# Designing a nanobody against the Doc toxin

The target is Doc, the death on curing toxin, from Leptolyngbyaceae. Its site is a largely helical surface that mixes hydrophobic side chains with charged, mostly acidic ones.

Target sequence: MFEVIWLPVALDDLDRQFDFLNEKNADAADRAVRAILNASASLSNAPERGLLIPNTDQRKLRVFFGKYGYMLYYRIENQQVFILRVHHGREQRL

Starting nanobody (VHH): QVQLQESGGGLVQAGSSLRLACAATGSVTGIGRAGWYRQAPGKQRGMVAIIRRDGSTGYADSVKGRFTISRDNAKNTVYLQMNSLKPEDTATYYCHAFLQILSNGVVLHEPYWGQGTQVTVSS

In silico complex, binder last:
Amino acid sequence: MFEVIWLPVALDDLDRQFDFLNEKNADAADRAVRAILNASASLSNAPERGLLIPNTDQRKLRVFFGKYGYMLYYRIENQQVFILRVHHGREQRL
Amino acid sequence: QVQLQESGGGLVQAGSSLRLACAATGSVTGIGRAGWYRQAPGKQRGMVAIIRRDGSTGYADSVKGRFTISRDNAKNTVYLQMNSLKPEDTATYYCHAFLQILSNGVVLHEPYWGQGTQVTVSS
């Protein structure tokens, strides 16, 4: 099993996703954050199932929630999964 | 087990002050983004104040200048200082926080809500 580690910038991303929805609906914000956290926890098992991003060591995993959902960006290193970024489904990672 | 516990609510007269506290208990190794929310009967729960991981804060327009959120990392506790209370501040106040917890040797980041504390401001 892989240890899932959230980088500080990814935690900031998570906070921003919560804050955005929480302005409109605290209950929806809770559900979105739980979906993101559950998806990240699932990477402790079979973490290579995310799509490899070409020309990088990073992978992305879609989190289904609402119309657009979210995207988790991560990398695998030694028995660890590092969560790098969390974007809303309408965002693009630079 | 990990919990958020609010305290400091009560019945006060308009113009009074109260200080709410929200203590994280259990295997908590850190407290990140946190906030205070309130819900009056028949209304949706609304944001009152937030404090971010970097210490920056945000407030609802209705409480700016009167309420102050703060966080004590050594005590894993978030506070809401409420000054110049008005009858419209009457509500159940809830704490929400992302907690860093240690579970079976693994560090987790999890959101928690408190159970709520009643604040009643009489005219």

At the outset, the nanobody's CDR1 and CDR2 meet target Asp12, Asp15 and Asp19, while CDR3 covers target Trp6, Leu11, Leu14, Phe18, Val33 and Leu37. All structures and binding effects described here are inferred by computation, not observed in experiments.

Each step mutates the parent sequence, meaning the best design so far. Numbering runs sequentially along each chain rather than following an antibody scheme, and residues belong to the binder unless marked as the target's.

## Step 1: R52D + R53Y

In CDR2, Arg52 grazes target Asp19, while Arg53 rests on target Leu11 and forms salt bridges with target Asp12 and Asp15. What happens when they become aspartate and tyrosine?

Result: Predicted affinity decreases sharply, and no reliable binding pose emerges. Removing two positive charges and adding a negative one probably suits this acidic patch poorly.

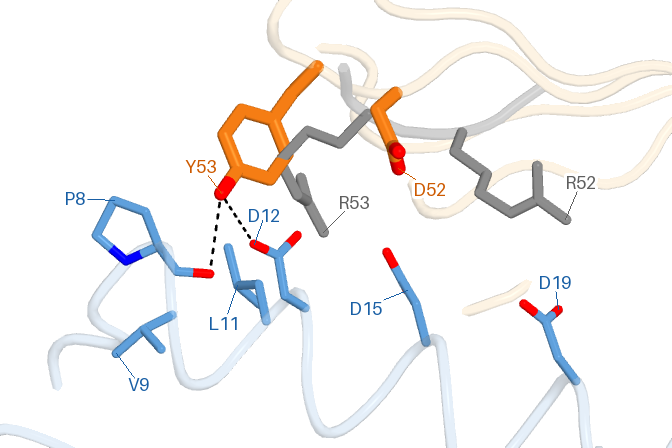
R52D + R53Y, with old side chains in gray, new ones in orange, and target residues including Leu11, Asp12, Asp15 and Asp19 in blue. Throughout, dashed lines are the polar contacts of just the one model drawn; some don't hold up in repeat predictions, and the text doesn't count them.

## Step 2: I50V + R53S

Ile50 in CDR2 lightly contacts target Asp19, and Arg53 pairs with target Asp12 and Asp15. How do two smaller side chains fare?

Result: There is a large decrease in predicted affinity. Val50 keeps its light contact, but Ser53 only brushes target Asp15, and framework Tyr37 loses its hydrogen bond to target Asn22. Serine may be too short to replace arginine's interactions.

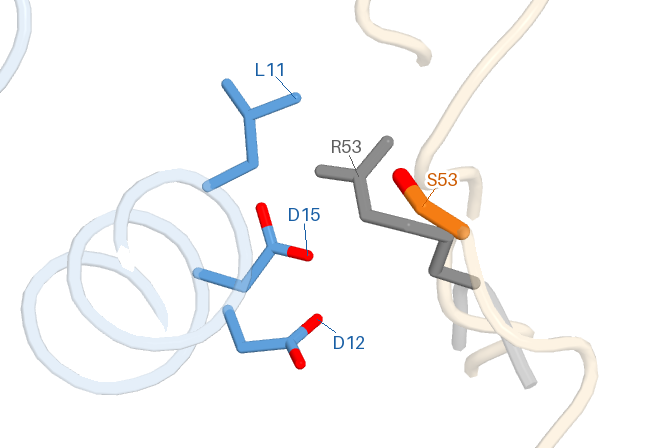
R53S beside target Leu11, Asp12 and Asp15.

## Step 3: R53W + H96V

Arg53 lies against target Leu11 and the nearby aspartates, and His96 in CDR3 meets target Phe18. What if both turn hydrophobic?

Result: Predicted affinity decreases steeply, and the nanobody cannot be placed with confidence. Trading salt bridges for a bulky ring is a plausible cause, though the valine may contribute.

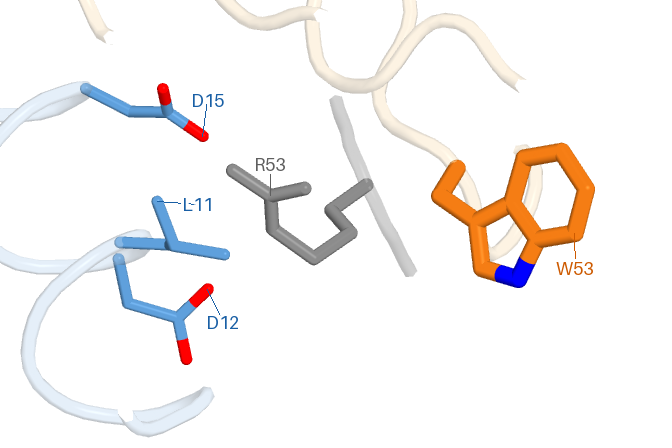
R53W near target Leu11, Asp12 and Asp15, with the variant overlaid on the earlier design's pose.

## Step 4: F98Y + H109Q

In CDR3, Phe98 contacts target Leu14, Phe18 and Val33, and His109 contacts target Trp6 and Leu11. What do tyrosine and glutamine do here?

Result: The pair greatly decreases predicted affinity. Tyr98 loses target Leu14, Gln109 loses target Trp6, and Pro111 parts from target Val33. The new polar groups seem a poor match for this hydrophobic surface.

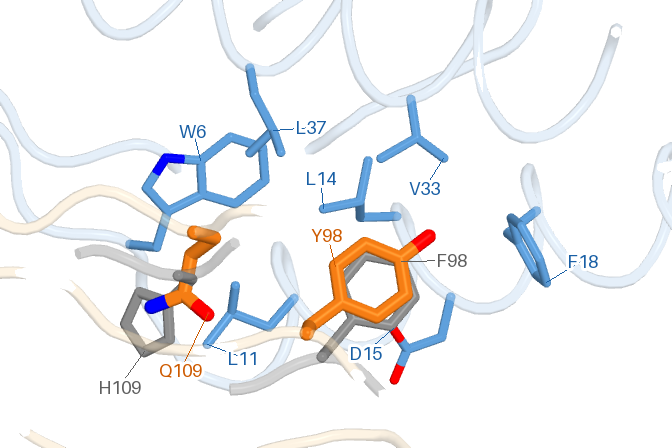
F98Y + H109Q among target Trp6, Leu11, Leu14, Phe18 and Val33.

## Step 5: H96M + E110M

His96 sits against target Phe18, and Glu110 in CDR3 forms a salt bridge with target Arg34. What follows from methionine at both positions?

Result: Predicted affinity decreases markedly. Met96 still meets target Phe18, but Met110 gives up the salt bridge and merely skims target Leu37. Contacts with target Trp6, Leu14 and Asp15 also drop away elsewhere, so the charge pair may help to seat the binder.

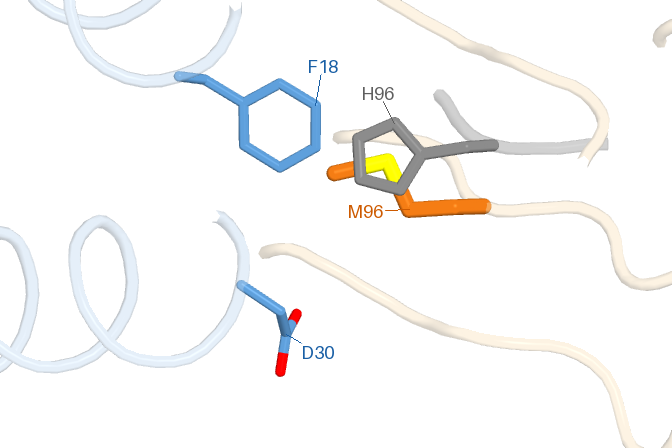
H96M next to target Phe18 and Asp30.

## Step 6: R52Y + H109W

Arg52 only just reaches target Asp19, while His109 lies on target Trp6 and Leu11. How does the interface respond to tyrosine and tryptophan?

Result: Predicted affinity increases, and both mutations enter the parent sequence. Tyr52 settles against target Asp15 and Asp19, hydrogen bonding to the latter, and Trp109 adds target Leu37 to histidine's contacts. Arg53 exchanges its salt bridge with target Asp15 for a hydrogen bond to the backbone of target Pro8, and His96 gains one to target Asp30. Fuller packing probably helps, but neither mutation can be credited alone.

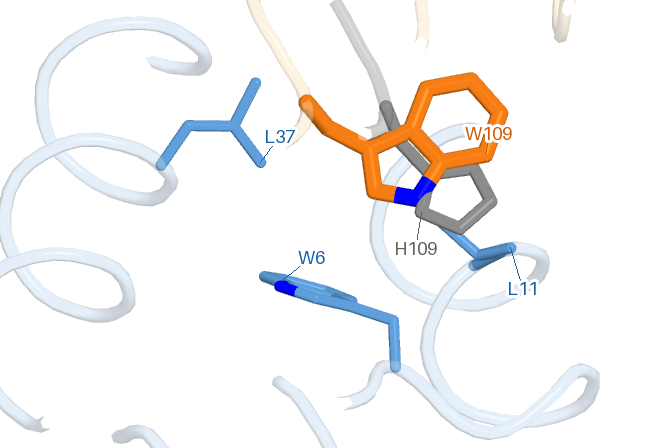
H109W with target Trp6, Leu11 and Leu37.

## Step 7: R33N + H96F

Arg33 in CDR1 lies along target Asp15 and Phe18 and forms a salt bridge with target Asp19. His96 touches target Phe18 and hydrogen bonds to target Asp30. What if they become asparagine and phenylalanine?

Result: A steep decrease in predicted affinity follows, without a dependable pose. Asparagine may offer too little nonpolar surface, and phenylalanine cannot make histidine's hydrogen bond.

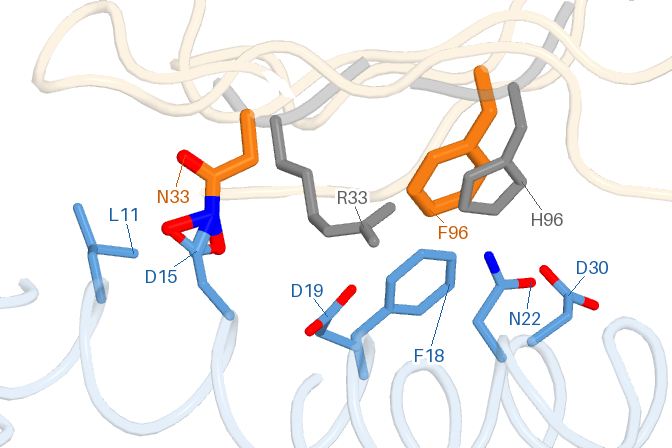
R33N + H96F amid target Asp15, Phe18, Asp19 and Asp30.

## Step 8: R33K + Y52W

Arg33 and Tyr52 both engage target Asp15 and Asp19. What comes of mutations that keep one positive and the other aromatic?

Result: Predicted affinity decreases sharply, and the modelled complex is too uncertain to read contacts from. Side chain shape and hydrogen bond geometry may matter more here than chemical class.

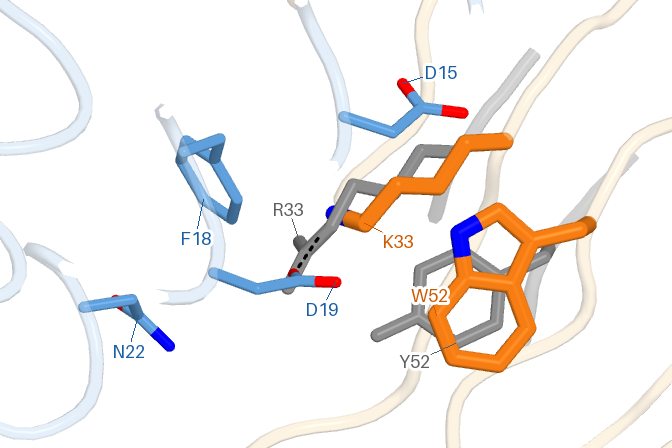
R33K + Y52W facing target Asp15, Phe18, Asp19 and Asn22.

## Step 9: F98V + W109V

Phe98 covers target Leu14, Phe18 and Val33, and Trp109 spans target Trp6, Leu11 and Leu37. How does valine perform in both places?

Result: Predicted affinity decreases by a wide margin, and no convincing pose is found. Shrinking both residues at once probably leaves the hydrophobic surface poorly covered.

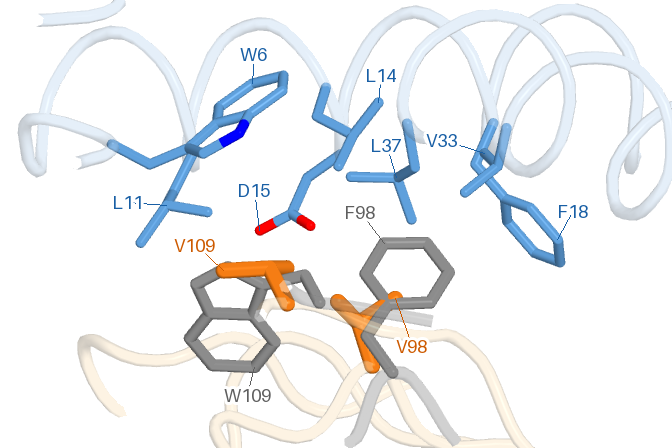
F98V + W109V with target Trp6, Leu11, Leu14, Phe18, Val33 and Leu37.

## Step 10: F98I

The ring of Phe98 touches target Leu14, Phe18 and Val33. What does isoleucine do as the only mutation?

Result: It increases predicted affinity and is carried forward. Ile98 retains only the contact with target Val33, so the contacts do not explain the gain. A branched aliphatic side chain may simply fit with less strain.

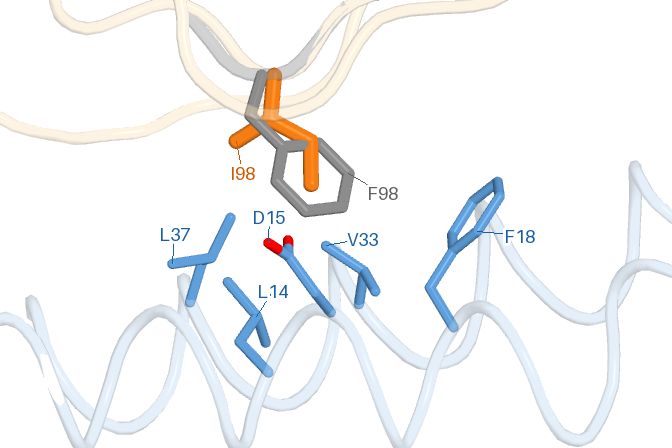
F98I near target Leu14, Phe18 and Val33.

## Step 11: V107I

Val107 in CDR3 makes glancing contact with target Val4. What is the effect of one more carbon?

Result: Predicted affinity is essentially unchanged, and the parent sequence keeps valine. His96 gains packing against target Asp30, but Ile107 remains on the fringe of the interface, which probably explains why it matters little.

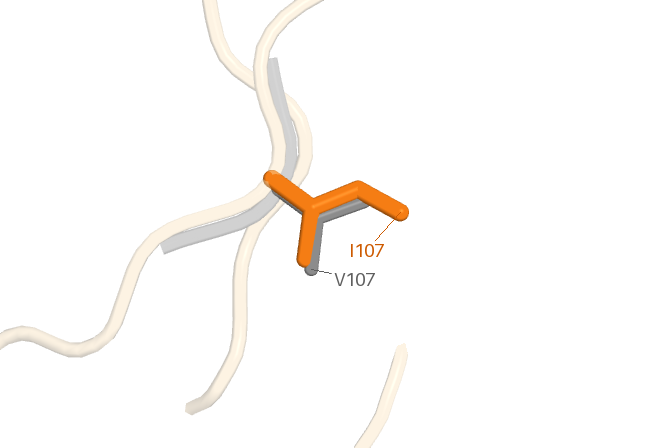
V107I, with no target residue near enough to be drawn.

## Step 12: R33Y

Arg33 combines packing against target Asp15 and Phe18 with a salt bridge to target Asp19. How does tyrosine compare?

Result: Predicted affinity decreases greatly. Tyr33 contacts target Phe18 and Val33 and leaves the aspartates. Ile98 loses target Val33, framework Arg45 loses a salt bridge with target Asp27, and Pro111 loses a backbone hydrogen bond to target Arg34. The rigid ring may crowd its neighbours and shift the binder.

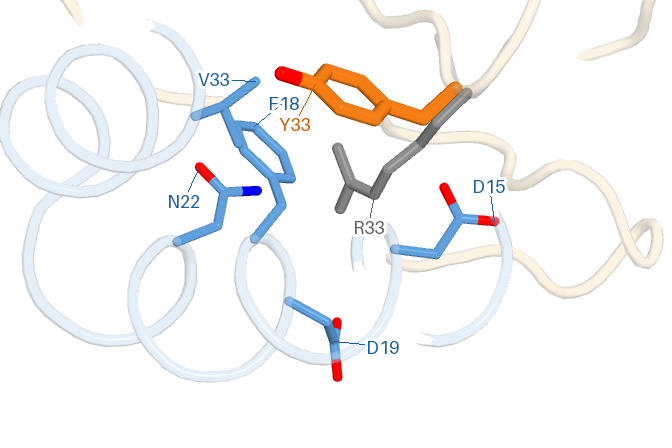
R33Y alongside target Asp15, Phe18, Asp19 and Val33.

## Step 13: Y52W + R53K

Tyr52 hydrogen bonds to target Asp19, and Arg53 engages the target's Pro8 backbone, Leu11 and Asp12. What happens with tryptophan and lysine?

Result: The decrease in predicted affinity is large, and the pose is unresolved. Y52W also appears in step 8, which casts suspicion on the larger ring and missing hydroxyl, although neither step isolates it.

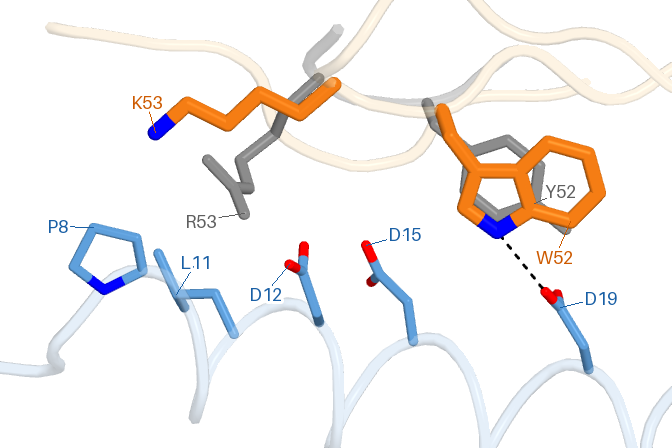
Y52W + R53K by target Pro8, Leu11, Asp12, Asp15 and Asp19.

## Step 14: R33L + Q100K

Arg33 contacts target Asp15, Phe18 and Asp19, whereas Gln100 in CDR3 has no lasting contact with the target. What do leucine and lysine bring?

Result: Predicted affinity increases, and this variant becomes the parent sequence. Leu33 still lies against target Asp15 and Phe18, without the salt bridge. New packing joins framework Met47 to target Asn22, Ile50 to target Phe18, and His96 to target Asp30, suggesting a closer fit. Lys100 finds no steady partner, but its charge could suit the acidic site, so the credit cannot be divided.

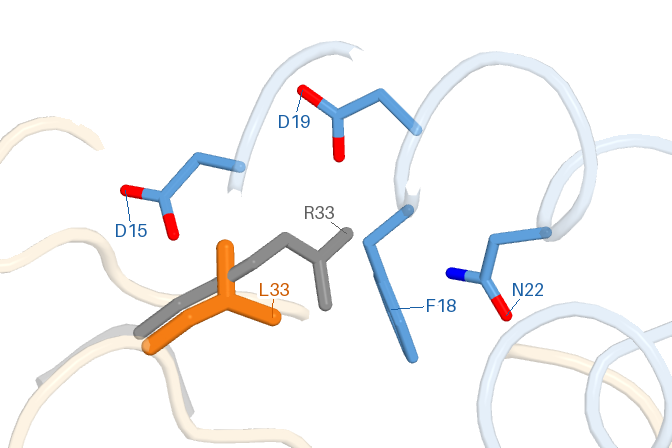
R33L with target Asp15, Phe18, Asp19 and Asn22.

## Step 15: P111Y

Pro111 in CDR3 rests on target Val33 and Arg34, and its backbone hydrogen bonds to the latter. What if tyrosine takes its place?

Result: Predicted affinity decreases strongly. Tyr111 keeps those contacts and adds target Asp30, to which framework Trp113 now hydrogen bonds. However, His96 loses its hold on that aspartate, and Met47 leaves target Asn22. The ring may displace His96, or the loop may need proline's rigidity.

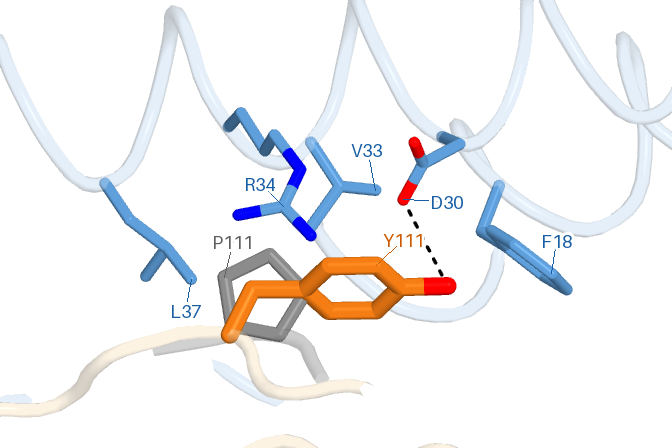
P111Y beside target Asp30, Val33 and Arg34.

## Step 16: R53N

Arg53 hydrogen bonds to the backbone of target Pro8, touches target Leu11 and pairs with target Asp12. How does a neutral amide fare?

Result: Predicted affinity holds about level, and the parent sequence keeps arginine. Asn53 packs against target Leu11 and Asp15, hydrogen bonding to the latter through both side chain and backbone. These bonds may offset the lost salt bridge and a new like-charge approach between Asp54 and target Asp12. A positive charge here thus appears dispensable in this parent sequence.

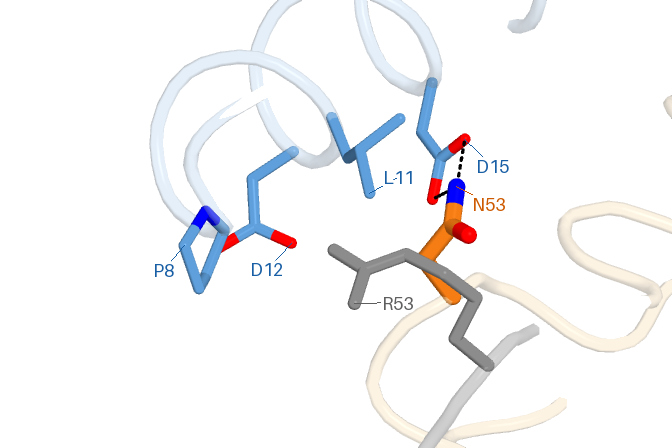
R53N among target Pro8, Leu11, Asp12 and Asp15.

## Step 17: P111Q

Pro111 lies against target Val33 and Arg34. What does a flexible, polar glutamine do there?

Result: Predicted affinity decreases sharply, with no trustworthy pose. Together with step 15, this suggests that proline's compact shape or backbone restraint supports CDR3.

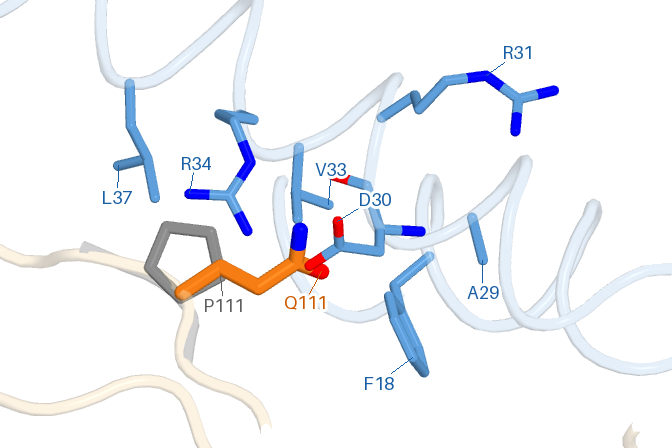
P111Q near target Asp30, Val33, Arg34 and Leu37, with the variant overlaid on the earlier design's pose.

## What this target wants from a binder

The best design comes from step 14 and carries R33L + R52Y + F98I + Q100K + H109W. Its predicted affinity is far higher than at the start, and its interface is modelled with confidence.

Final sequence: QVQLQESGGGLVQAGSSLRLACAATGSVTGIGLAGWYRQAPGKQRGMVAIIYRDGSTGYADSVKGRFTISRDNAKNTVYLQMNSLKPEDTATYYCHAILKILSNGVVLWEPYWGQGTQVTVSS

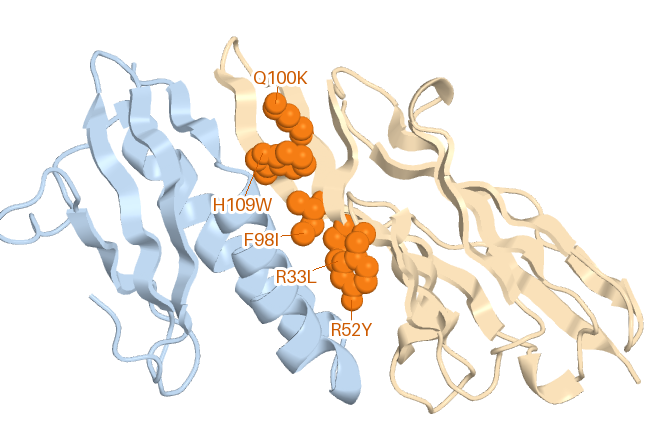
The whole final complex, with the target in pale blue, the binder in pale orange and side chains that differ from the start as orange spheres.

The predictions favor hydrophobic side chains sized to their places: a broad Trp109 across target Trp6, Leu11 and Leu37, with the smaller Ile98 on target Val33 and Leu33 and Ile50 on target Phe18. They also favor keeping Pro111 against target Val33 and Arg34.

Around this core, they favor polar partners: Tyr52 for target Asp19, His96 for target Asp30, and framework Tyr37 and Arg45 for target Asn22 and Asp27. Position 53 accepts arginine or asparagine, each touching target Leu11 while bonding to a nearby aspartate.

The clearest things to avoid are tyrosine at position 33 and tyrosine or glutamine at 111. Tryptophan or aspartate at 52, aromatic residues or serine at 53, glutamine or valine at 109, and replacements for His96 or Glu110 also accompany large decreases in predicted affinity, but they appear only in paired mutations, so those warnings are less certain.